Engineer: The target is a TfoX N-terminal domain-containing protein from Alphaproteobacteria: MSSSADAREQALEVAERLAPLGPVVVKRMFSGAGLSIDGVNFAFVIGGTLYFRVDDQSRPAYEAMGLEPFRYDRPGRTVTVGSYYEAPDEVFDDDEALCDHARAAWQAALTASRARPPKKPRAPRRRAAG

The starting nanobody is: QGQLVESGGGLVQPGGSLRLSCADAGDTFSKYLMAWYRQAPGKERELVARIRSDGSTKYADFVKGRFTISRDNAKSTLYLQMNSLKPEDTAMYYCARISGRTAYTPDFYWGQGTRVTVSA

In silico complex, binder last:
């Protein structure tokens, strides 16, 4: 049955299984559903496929398993989102595998956050210091 | 754990066909991601095709519709149908059972390989 499952419903099932990781929030997206902790996205479901955030530490393993990055089409080209890769089969019936991959994805998302210079969260310091 | 045993390799002329098989003696075959890799002399081992436990497939770009990966879970056997073979397909072909339980260190269980030679 093609596309019988709603992306949001799939993401909610994944989020329930991720309780050991912490309070996962599911948010609808135009084409799917995102999973986040503390406002930081680490995974999403689109078209019945779960994708995890990767970084330089995890990407080689995902590539070695033959897992694909998320791709979408634009007129005249395909755009590859190299920061998100398909989840391996083990996550779907092994809760420990699911949590391990999600924890790595959360770490990848945090690492990406560290790489950006802080600009916007300075409002309280500016207000206090004057 | 179960040994992976490949068969079906051989010498074939360009344009020919071969069907590779990989028998998994273990009893958990149906739960694993399975793949064919190949390694030509002096080259790194590279993915040819993989098939998930639900039967979904992905192929390397160089396959271009010429190969078909499949699995028979009842027989614990992985297959690669290779059509329109070219000299650049000459390599050792390896069956792999892949455990992706952890994000950083997947476990690959390799067979011994079967040789495919494509030459005029």
């Amino acid at each position: 049955m093609s596309s019988s499952a709603d992306a949001r419903e799939q993401a909610l099932e994944v989020a329930e299984r991720l309780a050991p990781l912490g309070p996962v929030v599911v948010k609808r997206m135009f084409s799917g559903a995102g999973l986040s902790i503390d406002g930081v996205n680490f995974a999403f479901v689109i078209g019945g496929t779960l994708y995890f955030r990767v970084d330089d530490q995890s990407r080689p393993a995902y590539e070695a398993m033959g897992l694909e990055p998320f791709r979408y089409d634009r007129p005249g080209r395909t755009v590859t989102v190299g920061s998100y890769y398909e989840a391996p089969d083990e996550v779907f019936d092994d809760d420990e595998a699911l949590c391990d991959h999600a924890r790595a994805a959360w770490q990848a998302a945090l690492t990406a956050s560290r790489a950006r210079p802080p600009k916007k969260p300075r409002a309280p310091r500016r207000r206090a210091a004057g | 754990q179960g040994q992976l045993v490949e068969s079906g390799g051989g010498l074939v002329q360009p344009g020919g066909s071969l069907r590779l098989s990989c028998a998994d003696a273990g009893d958990t075959f149906s739960k694993y991601l399975m793949a064919w890799y190949r390694q030509a002399p002096g080259k790194e081992r590279e993915l040819v095709a993989r098939i998930r436990s639900d039967g979904s497939t992905k192929y390397a770009d160089f396959v271009k519709g010429r190969f078909t990966i499949s699995r028979d879970n009842a027989k614990s056997t992985l297959y690669l149908q290779m059509n329109s073979l070219k000299p650049e397909d000459t390599a050792m072909y390896y069956c792999a059972r892949i455990s992706g339980r952890t994000a950083y260190t997947p476990d690959f269980y390799w067979g011994q390989g079967t040789r495919v030679t494509v030459s005029a």

Analyst: All structures and effects on binding here are computed predictions, not measurements.

Engineer: Numbering sequentially along each chain, binder R101 in CDR3 forms salt bridges with target D94 and E96. Good or bad for binding: R101→I?

Analyst: Bad, by prediction. Isoleucine rests against target E90, but both salt bridges disappear, as does binder T102's contact with target D100. This acidic patch probably prefers a positive charge.

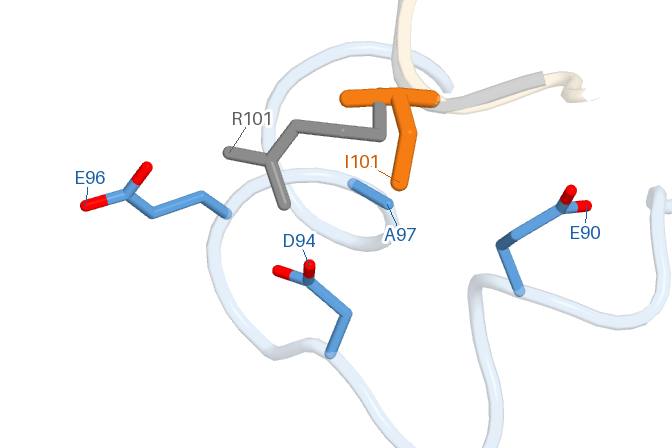
R101→I near target E90, D94, E96 and A97, with the old side chain gray, the new one orange and target residues blue. In every panel, a dashed line is a polar contact in that particular model; only those that persist from model to model count as bonds in the text.

Engineer: In CDR2, S53's backbone hydrogen-bonds to target D89, while Y104 in CDR3 lies against target Q57, S58 and A104. Before I put S53→G + Y104→V on the order sheet, does it hurt binding?

Analyst: Yes, predicted binding suffers. Glycine only grazes target D89, and valine scarcely reaches target Q57, S58 and A61. Either loss could be responsible.

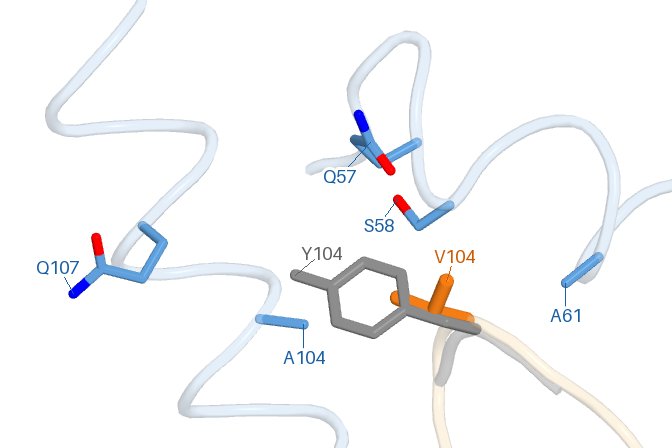
Y104→V beside target Q57, S58, A61 and A104.

Engineer: L33 in CDR1 touches target M65. If we introduce L33→W, should we expect the binder to improve?

Analyst: No, expect a decline. Tryptophan reaches target L67, P88 and D89 as well as M65, but its large ring may crowd a space that suits leucine.

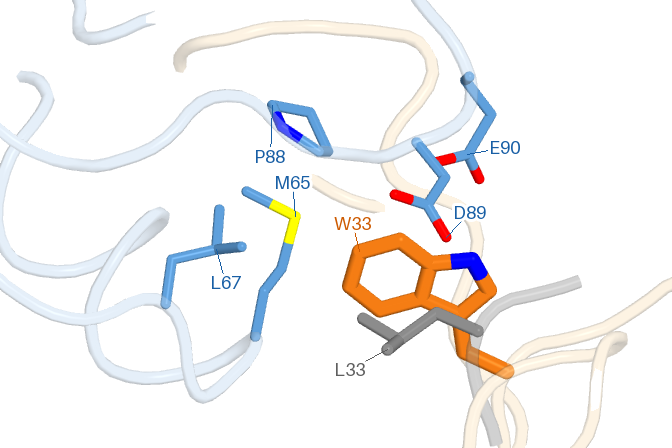
L33→W among target M65, L67, P88 and D89.

Engineer: A103 in CDR3 touches target H101 and makes a backbone hydrogen bond to target D100. Say whether A103→F hurts or helps.

Analyst: It is predicted to hurt. Phenylalanine meets target D100, H101 and A104 without that bond, while binder T102 and Y104 lose contact with target D100 and A104 respectively. Its bulk may displace the loop.

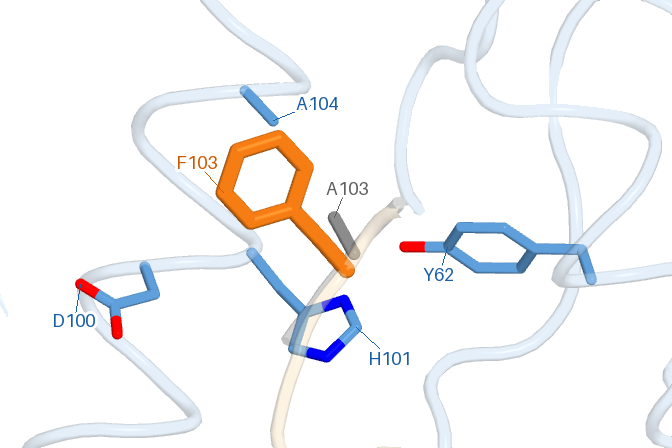
A103→F with target Y62, D100, H101 and A104.

Engineer: The backbone of G100 in CDR3 bonds to target E90 and H101, and that of binder S53 to target D89. Is S53→G + G100→I good or bad for binding?

Analyst: Bad, in the model. Those bonds all survive, and isoleucine adds contact with target M65, P88 and E90. Strain at binder position 100 or extra flexibility at 53 could explain it, but the pair doesn't separate them.

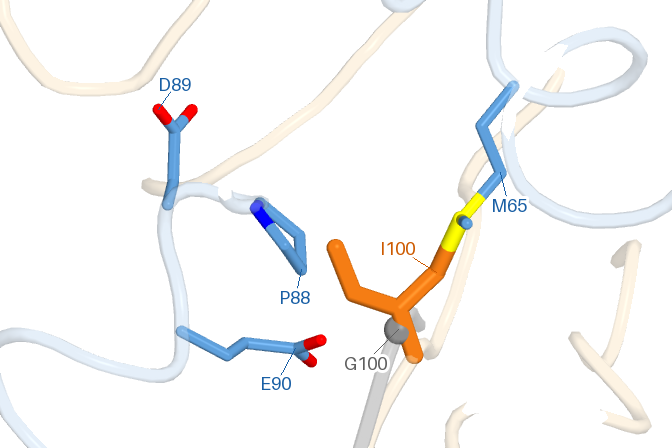
G100→I near target M65, P88, D89 and E90.

Engineer: P106 in CDR3 sits against target A61 and M65. Before I order P106→S, does it hurt binding?

Analyst: No, it's predicted to be essentially neutral, so the starting design remains the current lead. Serine keeps only target M65, while binder S99 and the R101 backbone gain hydrogen bonds to target E90, perhaps compensating.

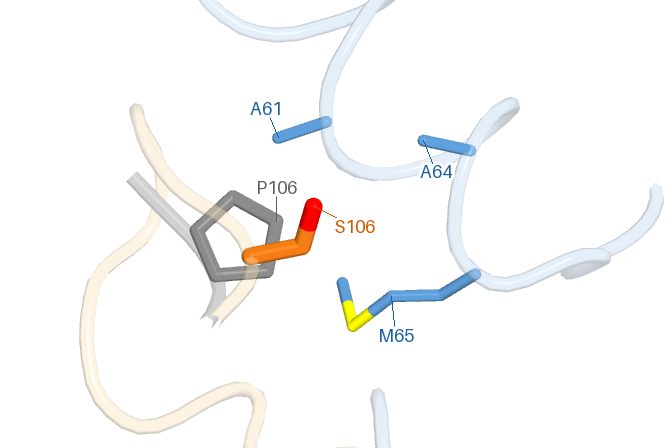
P106→S beside target A61, A64 and M65.

Engineer: Back to binder A103, with its backbone bond to target D100 and contact with target H101. Should we expect improvement from A103→P?

Analyst: Yes, improvement is expected, and this mutant becomes the current lead. Proline nestles against target D100, H101 and A104, giving up the bond. Binder K58 gains contact with target G66, and binder T102 leaves target D100. Phenylalanine touches the same three residues, so proline's advantage probably lies in its compact ring and restrained backbone.

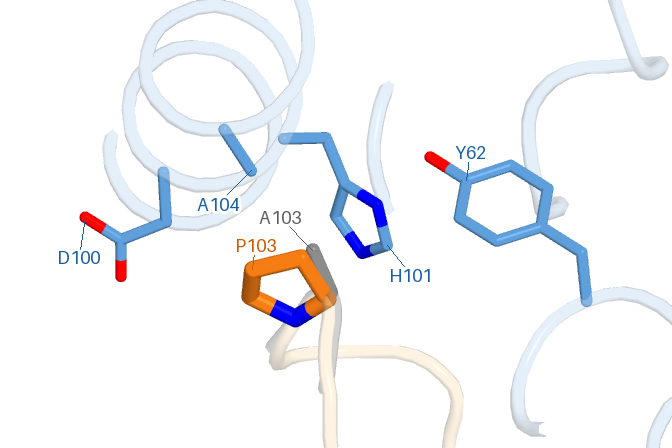
A103→P with target Y62, D100, H101 and A104.

Engineer: K31 in CDR1 just brushes target D89. Does K31→F hurt or help?

Analyst: It hurts predicted binding. Phenylalanine only skims target D89 and D93, so it may sacrifice a positive charge near an acidic surface while burying little in return.

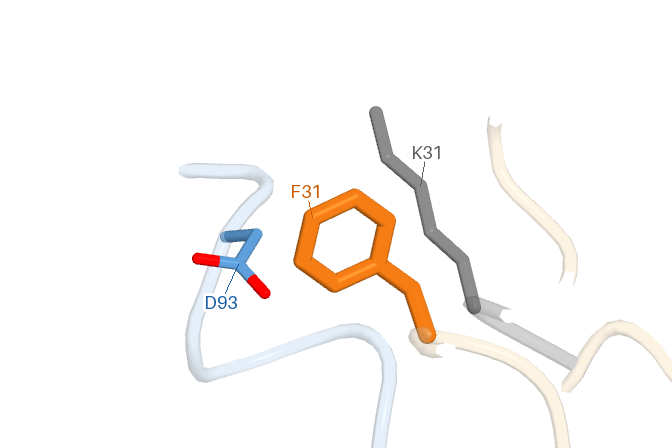
K31→F near target D93.

Engineer: S99 in CDR3 lightly touches target E90. Good or bad for binding: S99→D?

Analyst: Bad, as modelled. Aspartate puts a negative charge close to target E90, and the two carboxylates likely repel.

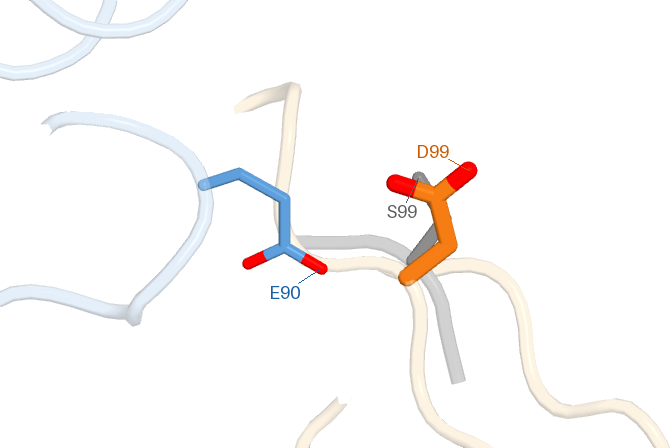
S99→D beside target E90.

Engineer: Binder S53 now hydrogen-bonds to target D89 through both backbone and side chain. Before S53→V goes on the order sheet, does it hurt binding?

Analyst: No, it's actually predicted to help, and it joins A103→P in the current lead. Valine keeps the backbone bond and lies against target D89. Its branched side chain may supply packing and rigidity worth more than the hydroxyl's bond.

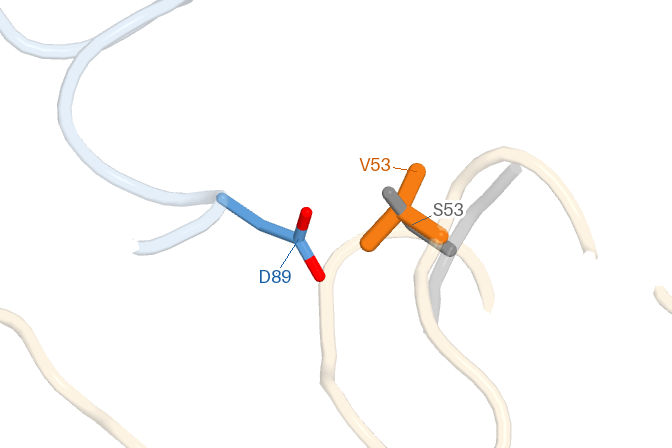
S53→V beside target D89.

Engineer: R52 in CDR2 forms salt bridges with target E86 and D89, bonds to the target's A87 backbone and touches its L67. Binder V53 also holds target D89. Would R52→Y + V53→K improve things?

Analyst: No, expect a steep decline. Tyrosine contacts only target G66, and lysine touches target D89 without the backbone bond. Binder Y37 loses its bond to target A64, binder R50 switches from target G66 to A64, and binder K58 leaves target G66. Losing arginine's network is a plausible cause, though lysine may contribute.

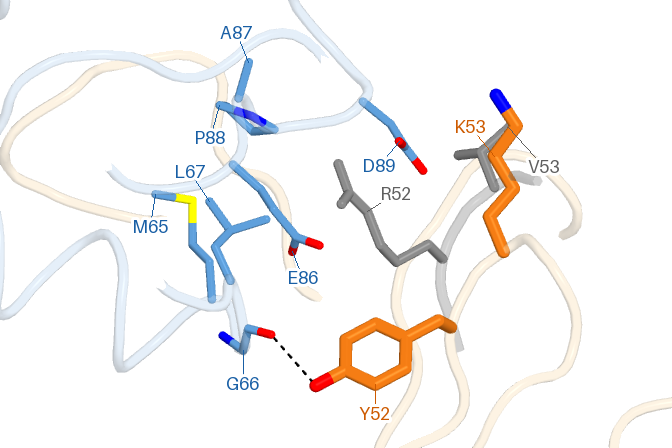
R52→Y + V53→K near target G66, L67, E86, A87 and D89.

Engineer: F108 in CDR3 rests on target A64. Say whether F108→G hurts or helps.

Analyst: It hurts greatly in the prediction. Glycine makes no lasting contact, binder L33 leaves target M65, and binder P103 leaves target D100. New contacts from binder K31, Y32 and I98 don't make up for it. The ring probably helps seat the surrounding interface.

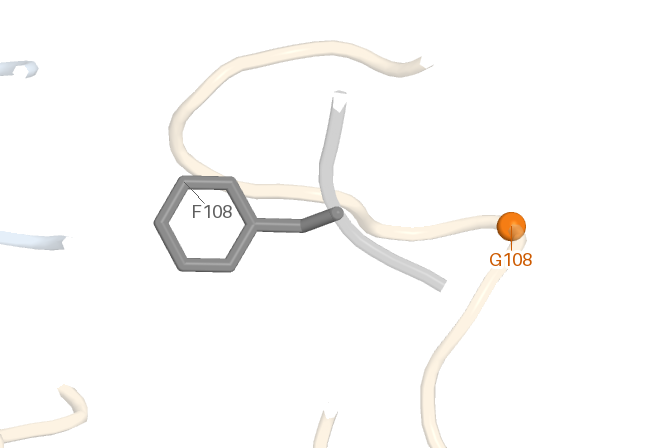
F108→G, with the old binder laid onto the new pose and no target residue close enough to draw.

Engineer: S56 in CDR2 has no consistent contact with the target. Good or bad: S56→D?

Analyst: Neither, by prediction, so serine stays. Aspartate doesn't engage the target either, which may be why a negative charge is tolerated here.

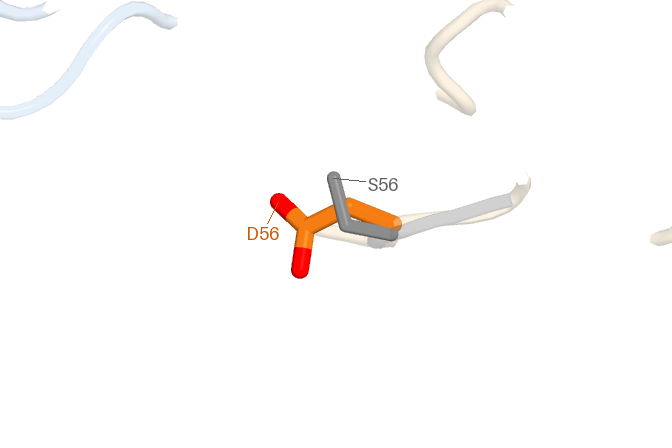
S56→D, with no target residue close enough to draw.

Engineer: T102 in CDR3 now only grazes target H101. Before I order T102→A, does it hurt binding?

Analyst: No, the computed effect is essentially neutral, and it isn't kept. Alanine grazes the same residue, suggesting that threonine's side chain adds little.

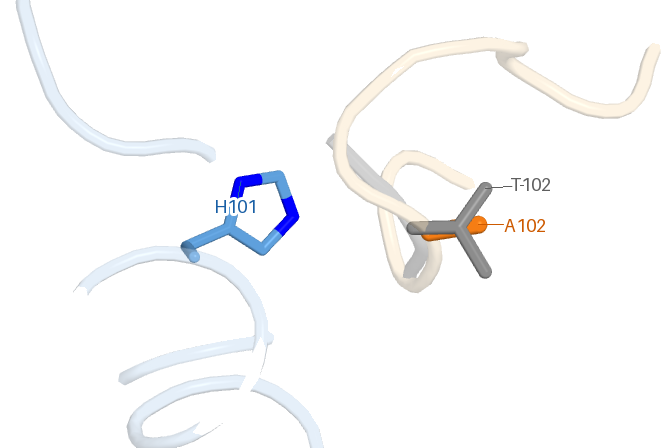
T102→A near target H101.

Engineer: Y32 in CDR1 has a glancing contact with target E90, as binder T102 does with target H101. If we introduce Y32→H + T102→N, should the binder improve?

Analyst: Yes, improvement is expected, and both enter the current lead. Each new residue makes the same faint contact as before, so the contacts don't explain the gain, and neither mutation can be credited alone.

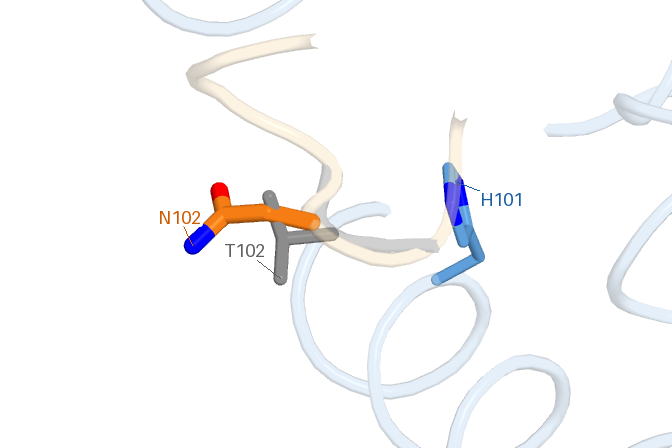
T102→N near target H101.

Engineer: Binder R52 still engages target L67, E86, A87 and D89, while I98 in CDR3 skims target M65 and E90. Does R52→K + I98→L hurt or help?

Analyst: It hurts predicted binding badly. Lysine retains most of arginine's contacts but loses the salt bridge to target D89. Leucine settles against target M65 as binder L33 loses it. Arginine's broad guanidinium group may span both acids better than lysine's amine, though the leucine could also be costly.

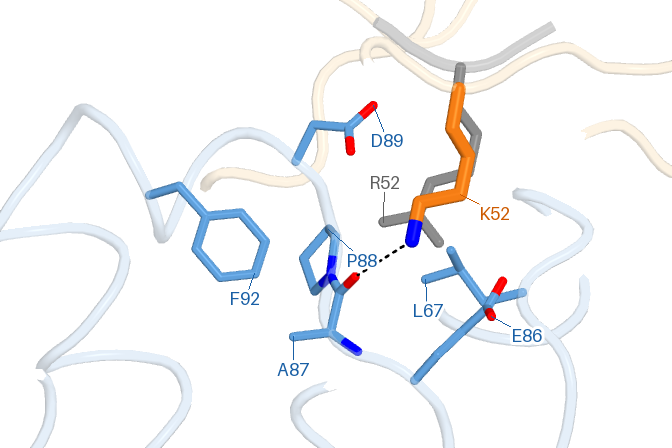
R52→K among target L67, E86, A87 and D89.

Engineer: Take that same R52 network, plus binder G100 with its backbone bonds to target E90 and H101. Good or bad for binding: R52→Y + G100→A?

Analyst: Very bad, as computed. Tyrosine touches target G66 and bonds to its backbone, but the salt bridges are gone. Alanine keeps glycine's bonds and adds target M65 and P88. Binder R101's backbone bond moves from target H101 to E90, and binder K58 leaves target G66. Every mutant lacking R52 falls sharply, which implicates it, though none changes it alone.

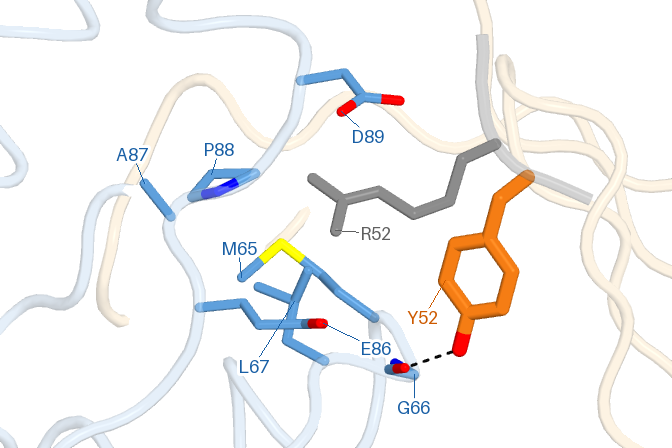
R52→Y near target G66, L67, E86 and D89.

Engineer: K58 in CDR2 touches target G66 and forms a salt bridge with target E68. Binder Y104 lies against target Q57, S58 and A104. Before I order K58→Y + Y104→S, does it hurt binding?

Analyst: No, it's predicted to be about neutral, and the current lead stands. Tyrosine touches target G66 and E68 without the salt bridge, serine just brushes target A61, and binder L33 leaves target M65. The lost contacts may be dispensable, or the mutations may offset each other.

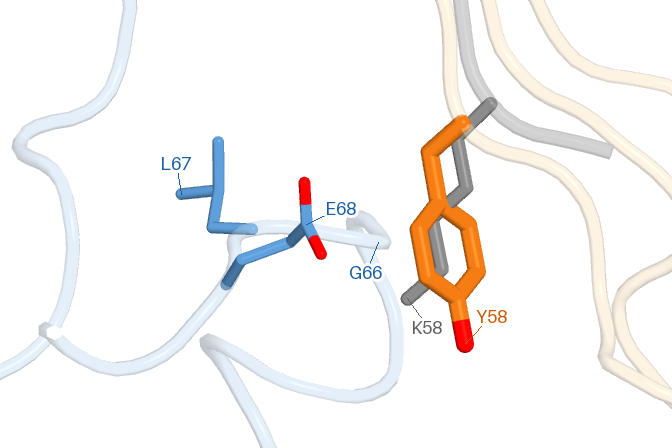
K58→Y beside target G66, L67 and E68.

Engineer: Which design is best overall?

Analyst: The one carrying Y32→H + S53→V + T102→N + A103→P. It is predicted to bind far better than the start, with a confidently modelled interface: QGQLVESGGGLVQPGGSLRLSCADAGDTFSKHLMAWYRQAPGKERELVARIRVDGSTKYADFVKGRFTISRDNAKSTLYLQMNSLKPEDTAMYYCARISGRNPYTPDFYWGQGTRVTVSA

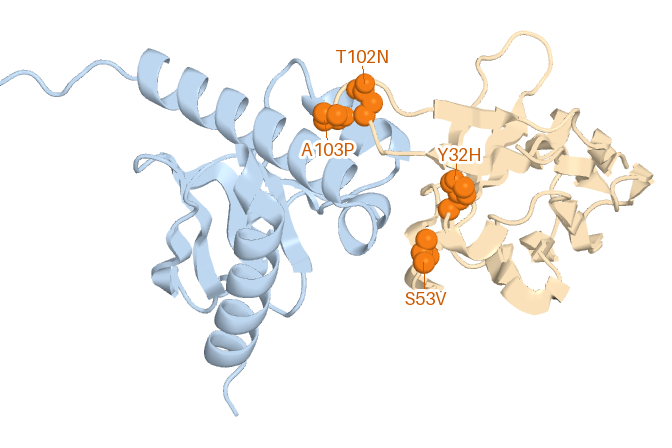
The final complex, with the target pale blue, the binder pale orange and side chains that differ from the start as orange spheres.

Engineer: What does this target want from a binder?

Analyst: The predictions favor positive charge facing its acidic surface, especially binder R52 against target E86 and D89, and binder R101 against target D94 and E96. Around target A64 and M65, they favor the binder's aromatic F108 and medium-sized, hydrophobic L33, with binder Y37 and R50 bonding to the nearby target backbone.

In the binder's loops, they favor compact residues that may restrain the backbone: valine at 53 and proline at 103. Histidine at 32 and asparagine at 102 are supported only as a pair. Glycine is the safer choice at 100, although its replacements appear only alongside other mutations.

They argue against acid at binder position 99, bulky aromatics at 31, 33 or 103, and removing R52, R101 or the F108 ring. A larger side chain can touch more of this target and still weaken predicted binding.